The target is peptidyl-tRNA hydrolase, an enzyme that frees tRNA from unfinished peptides, and the binder is a nanobody.

Target sequence: MVLVARKDLKLSAGKLAVQCAHAATSCTLVATRNEKRLFERWKNNGARKICLQVDNLQSLQVIAGQAQSANLITHIVKDAGHTEIPPGTVTVLGIGPGPRRSIDAIVRELKPY

Starting nanobody: QVQLVESGGGLVQAGGSLRLSCAASGYTSSLYAEGWYRQAPGKERELVAGIITSSGTTYYADSVKGRFTISRDNAKNTVYLQMNSLKPEDTAVYYCAASSSKRYRLDYWGQGTQVTVSS

A model of the two together, with the target as the first chain:
Amino acid sequence: MVLVARKDLKLSAGKLAVQCAHAATSCTLVATRNEKRLFERWKNNGARKICLQVDNLQSLQVIAGQAQSANLITHIVKDAGHTEIPPGTVTVLGIGPGPRRSIDAIVRELKPY
Amino acid sequence: QVQLVESGGGLVQAGGSLRLSCAASGYTSSLYAEGWYRQAPGKERELVAGIITSSGTTYYADSVKGRFTISRDNAKNTVYLQMNSLKPEDTAVYYCAASSSKRYRLDYWGQGTQVTVSS
């Protein structure tokens, strides 16, 4: 599972952690319903997650579009507006769990957060 | 260097159609991704449609799926956006953008073309 966060929002560590948790929770729920074998394999290997960065909304949307076109599990987190950014702001994209080669083909060149 | 020039914007009635064109010039062989973005007043510039240069894979914002079609003419280095069934909420400045970065940074932008949809 890969979590792609916007660097331009300069989220606090606590806010980023919660936004990533929302993405991971939603992607996992989709996997339990639609990709049970893939979910069990990922879970049994420690439910591994990596947080990567992109510069802005537009770059995040390109990554999301590619993941969706590859039929990968995706979820876009929008902030509810309880804290430091406007309501409805896109913060984190979750991708997976999914085939490692398919995910790597999209995100391999992204920097860790 | 890559230069992008949009054309085809204008005023159209709701339910109408427009076709936008984005001509690319310069070192266009370096491009990995191309697309259309729009910005309404007071909003962030958002994706409308994109195309991956190597695979030809297309993707769309949910708000335009089934109404808009992105395509590329490789011989002309031109990307098109066919916009059908236009709605007043499609009113925005439309920008062509491209990335030569494998991280999909959109380093190249056109000047924008206004699309206005009247009710």

The site centres on the target's helix from L57 to S69, flanked by R6, D55 and the E109–K111 loop. Numbering runs sequentially along each chain rather than following an antibody scheme, and all mutations are in the nanobody. Nothing here is measured in a lab: structures and outcomes alike are computer predictions.

## Round 1: Y59T

With Y59T in CDR2, predicted binding is much weaker than for the starting design. The tyrosine rests against target V62 and G65, whereas the variant has no reliable pose. Threonine may be too short to cover this patch.

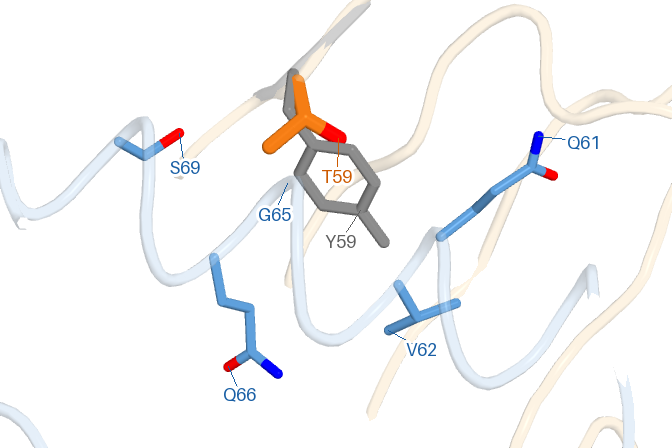
Y59T overlaid on the earlier pose near target V62 and G65, with the old side chain gray, the new one orange and target residues blue. Dashes in these pictures mark polar contacts in a single prediction; the text follows the consensus of the predictions, so the two can differ.

## Round 2: R103Y

R103Y, in CDR3, makes predicted affinity fall sharply. The arginine lies along target E109, L110 and K111 and hydrogen-bonds to the E109 backbone. Tyrosine cannot be placed with confidence, and may be a poor substitute for that flexible, charged reach.

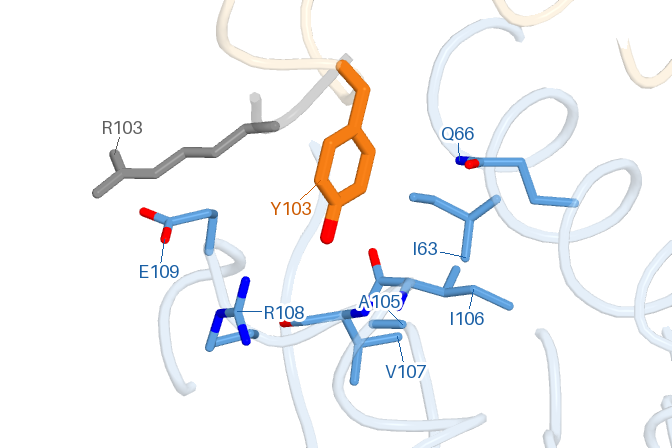
R103Y overlaid on the earlier pose, near target I106, R108 and E109.

## Round 3: R105T

R105T, also in CDR3, leaves predicted binding about the same. A salt bridge to target D55 becomes a hydrogen bond, suggesting that a neutral polar partner suffices. The starting design remains the running best.

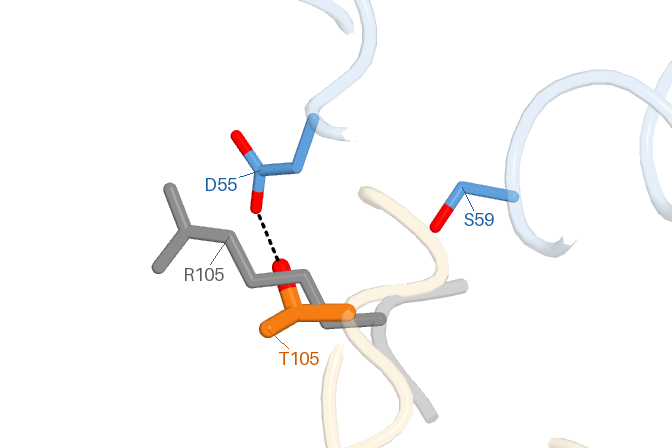
R105T beside target D55 and S59.

## Round 4: Y59L and R105N

When Y59L and R105N are combined, the modelled interface deteriorates badly. The ring over target V62 and G65 and the arginine paired with D55 both go, and the pose becomes uncertain. Round 1 casts suspicion on the lost ring, but neither mutation is isolated.

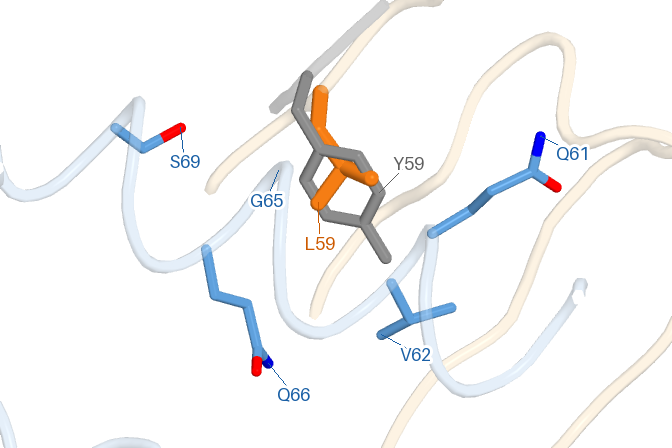
Y59L near target V62, G65 and Q66.

## Round 5: R103W and Y104M

R103W with Y104M gives far lower predicted affinity. They replace the arginine on the target's E109 loop and the CDR3 tyrosine that meets target V62, I63 and Q66. No dependable pose emerges, and either change could be responsible.

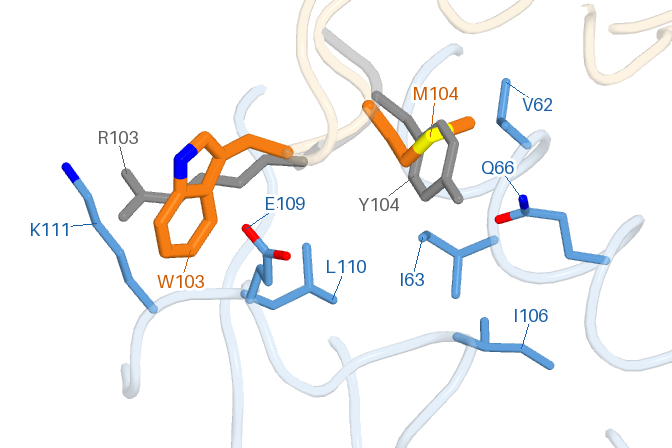
R103W and Y104M near target V62, I63 and E109.

## Round 6: Y104Q

With Y104Q, predicted binding is much weaker, and the complex cannot be modelled reliably. The tyrosine covers target V62 and I63 and hydrogen-bonds to Q66. Glutamine's polar amide plausibly suits the two nonpolar residues poorly.

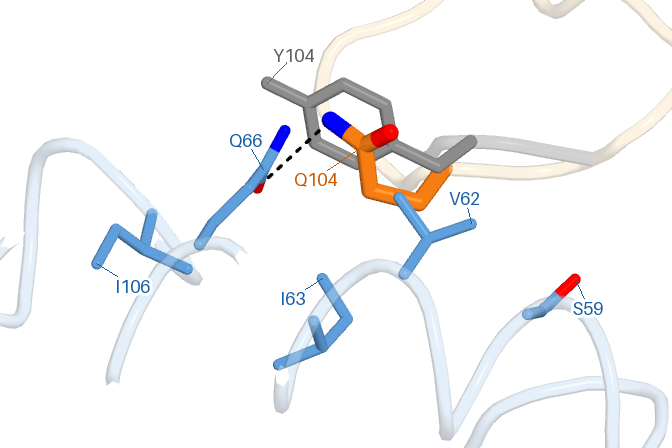
Y104Q near target V62, I63 and Q66.

## Round 7: A33V

A33V, in CDR1, raises predicted affinity greatly. Alanine makes no consistent contact, while valine reaches target V62, probably filling a gap with nonpolar surface. Its neighbours adjust: binder Y59 leaves target V62, I52 leaves Q66, and Y104 gains contact with E109. This becomes the running best.

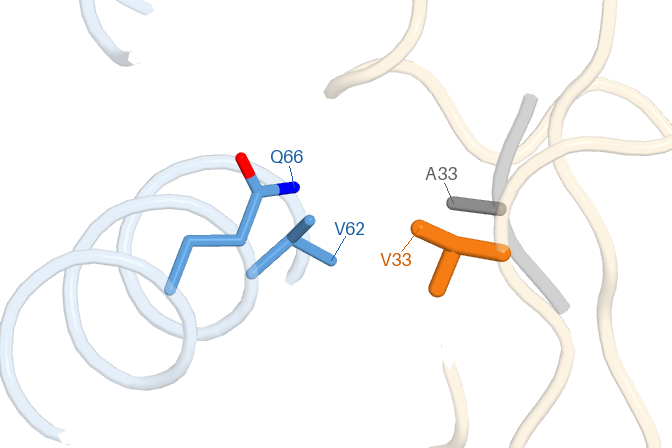
A33V beside target V62 and Q66.

## Round 8: Y32F

After Y32F in CDR1, predicted binding is weaker. Either ring only grazes target Q66, so direct contacts do not explain the cost of losing the hydroxyl. The effect may be indirect, as binder Y104 shifts from target E109 and L110 toward V62 and Q66.

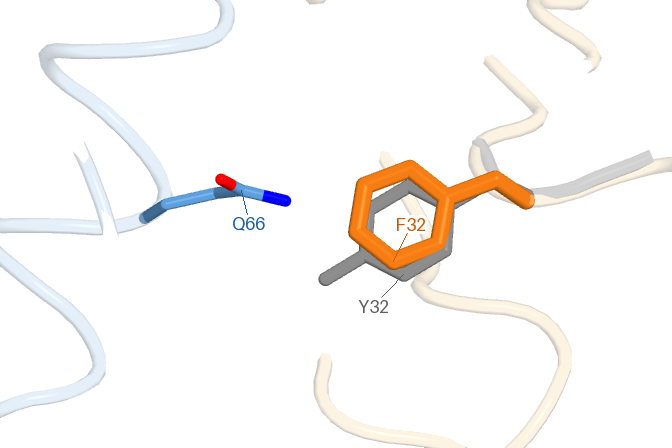
Y32F beside target Q66.

## Round 9: Y59F

The mutation Y59F improves the modelled interface. In the running best, tyrosine touches only target G65, while phenylalanine spans V62, G65 and Q66. Glycine has no side chain, so a flat, nonpolar ring can plausibly settle close to the helix there. Binder I52 also regains target Q66, and R103 forms a salt bridge with E109. Y59F is carried forward with A33V.

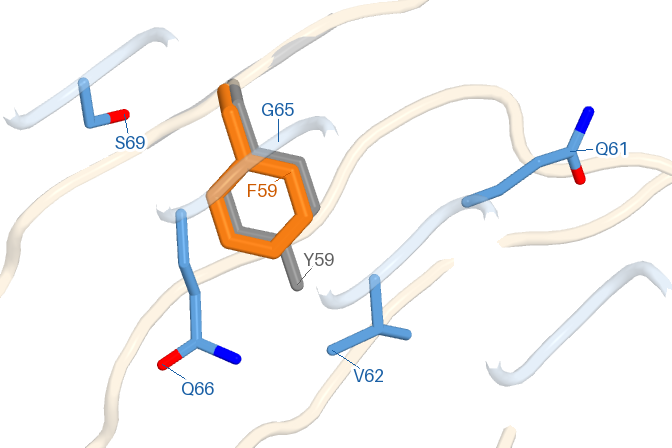
Y59F near target V62, G65 and Q66.

## Round 10: Y104G

Predicted affinity falls with Y104G. Glycine keeps the backbone hydrogen bond to target S59 but gives up the tyrosine's contacts with I63, E109 and L110, a likely source of the loss. Binder R103 also loses its salt bridge to target E109.

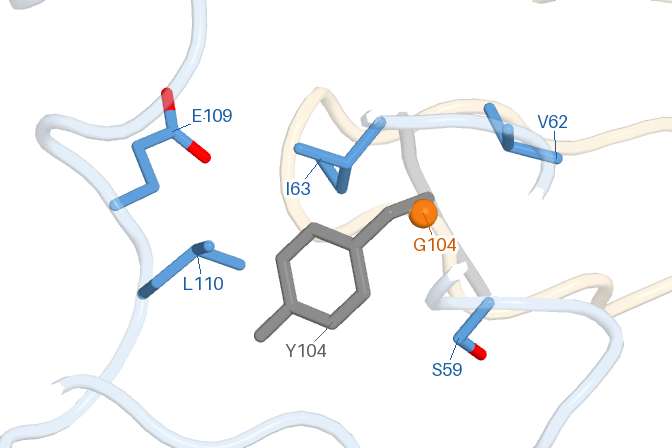
Y104G near target S59, I63, E109 and L110.

## Round 11: L106N

L106N, in CDR3, lowers predicted affinity steeply. Leucine sits against target Q58, but asparagine hardly reaches it, and the nanobody's framework W109 loses that contact too. Although Q58 is polar, it seems to favor nonpolar cover here.

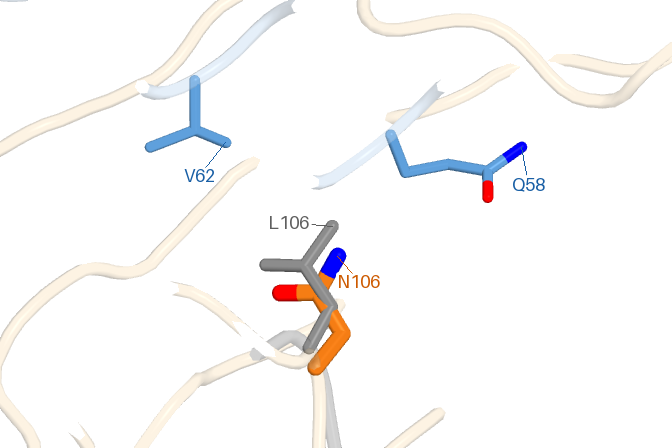
L106N beside target Q58 and V62.

## Round 12: Y104L

With Y104L, the modelled interface deteriorates severely. Leucine keeps the backbone bond to target S59 and touches V62 and I63, but leaves E109 and L110, and binder R103 loses its salt bridge. The contacts do not explain why leucine costs more than glycine.

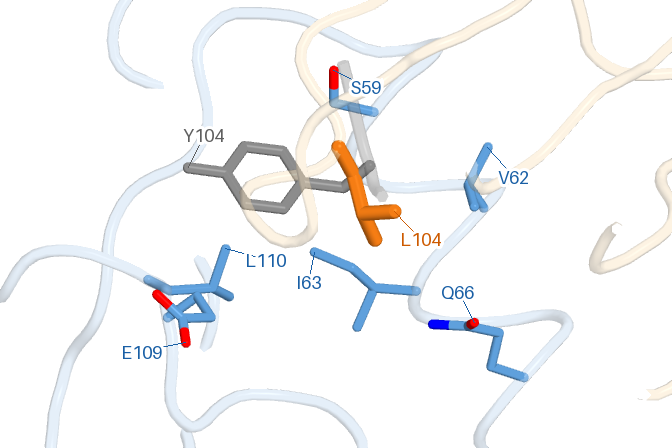
Y104L near target V62, I63, E109 and L110.

## Round 13: I52Y

For I52Y in CDR2, predicted binding is far weaker. Tyrosine keeps isoleucine's contact with target Q66 and even adds a hydrogen bond to its backbone. However, binder R103 loses its bonds to target A105 and the E109 side chain, so the bulkier residue may disturb the wider fit.

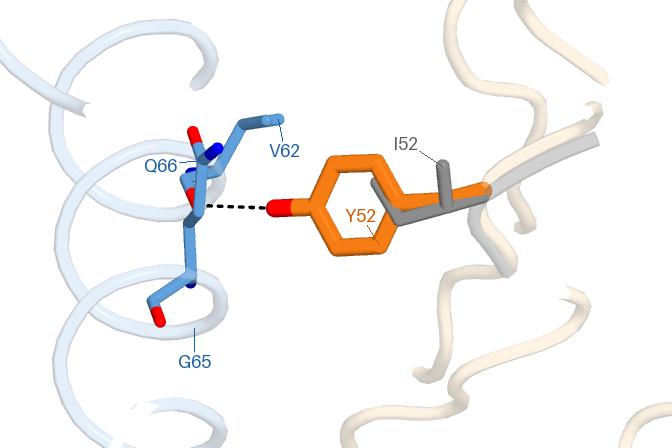
I52Y near target V62, G65 and Q66.

## Round 14: F59Y and R103T

Together, F59Y and R103T give lower predicted affinity. The restored tyrosine touches the same residues as phenylalanine. Threonine still meets target E109 but lacks arginine's salt bridge and hydrogen bonds. Since F59Y undoes an earlier gain, the loss cannot be assigned to R103T.

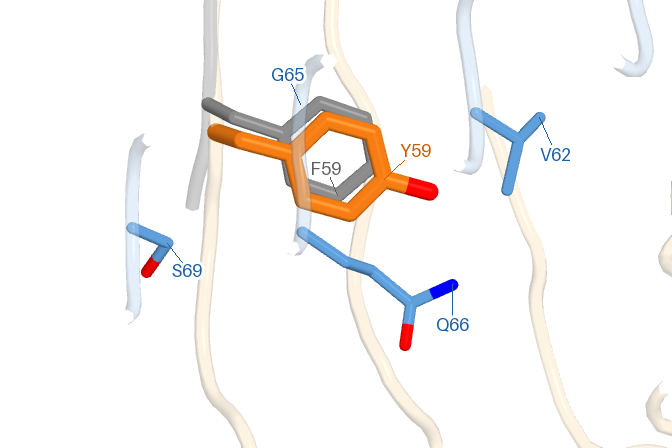
F59Y near target V62, G65 and Q66.

## Round 15: L106D

L106D makes predicted binding much weaker and leaves no trustworthy pose. A short, charged side chain replaces the leucine against target Q58. As with asparagine, losing the nonpolar cover is a reasonable explanation.

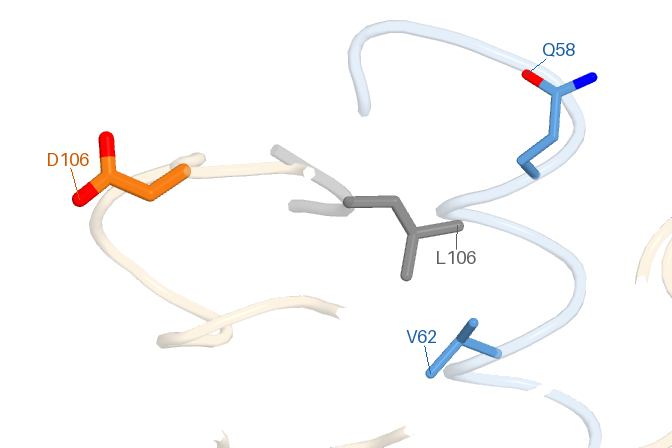
L106D overlaid on the earlier pose, near target Q58 and V62.

## Round 16: Y104I and R105K

With Y104I and R105K, predicted affinity rises. Isoleucine leaves target E109 and L110 and nestles against S59, V62 and I63, keeping the backbone bond to S59. In the running best, R105 only brushes target S59, whereas lysine restores the salt bridge to D55. Binder L47 also gains contact with target V62. Neither mutation is tested alone, so they share the credit, and both are carried forward.

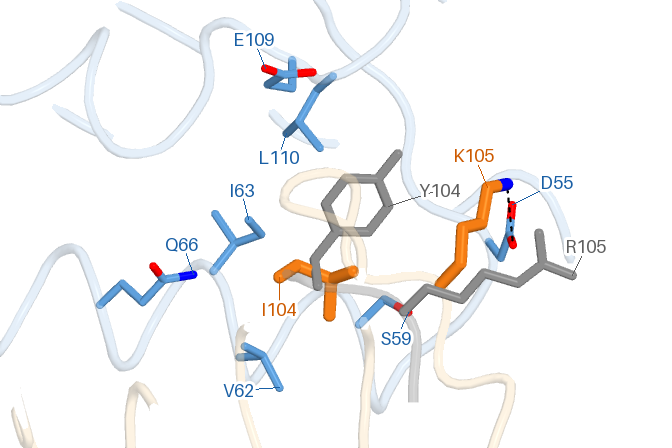
Y104I and R105K near target D55, S59, V62 and I63.

## Round 17: I104F

Following I104F, the modelled interface deteriorates sharply. Phenylalanine keeps the backbone bond to target S59 and touches V62, I63 and Q66, but no longer lies against S59. Binder K105 loses its salt bridge to target D55, Y32 its hydrogen bond to Q66, and L47 its contact with V62. The ring may displace neighbours that fit around isoleucine.

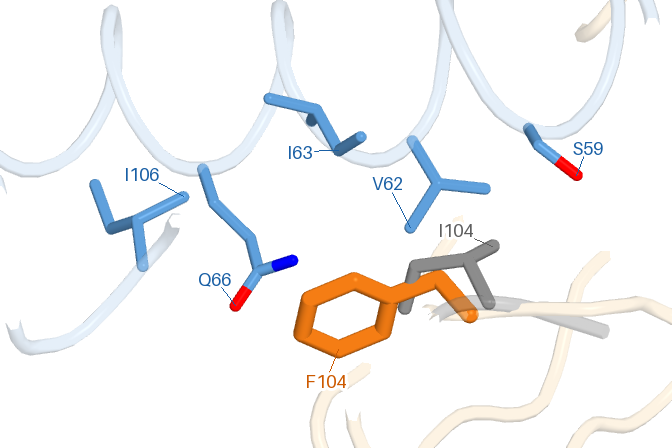
I104F near target S59, V62, I63 and Q66.

## What the target favors

The best design overall comes from round 16 and carries A33V, Y59F, Y104I and R105K. Its interface is modelled with confidence, and its predicted binding is far stronger than at the start.

Final nanobody: QVQLVESGGGLVQAGGSLRLSCAASGYTSSLYVEGWYRQAPGKERELVAGIITSSGTTFYADSVKGRFTISRDNAKNTVYLQMNSLKPEDTAVYYCAASSSKRIKLDYWGQGTQVTVSS

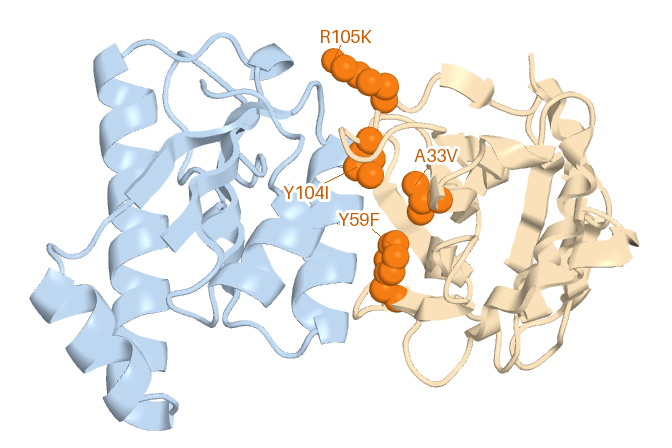
The final complex, with the target pale blue, the binder pale orange and side chains that differ from the start as orange spheres.

The predictions favor close nonpolar packing along the target helix: valine at binder position 33 against V62, phenylalanine at 59 over G65, and leucine at 106 against Q58. At 104, they favor isoleucine against target V62 and I63, at least alongside K105. Being nonpolar is not enough there, since leucine and phenylalanine both fare poorly.

Around this core, the predictions favor keeping binder R103 on the target's E109 loop, Y32 and I52 near Q66, and a polar or positive residue at 105 facing D55. The framework also contributes, with untested contacts from binder E44 to target R6, Y37 and R45 to Q58, and L47 to Q61.

The changes to avoid, by these predictions, are removing the ring at binder position 59, putting short polar or acidic residues at 106, and placing tyrosine at 52 or 103. An added hydrogen bond is no guarantee of stronger predicted binding, so each mutation is best judged together with what happens to its neighbours.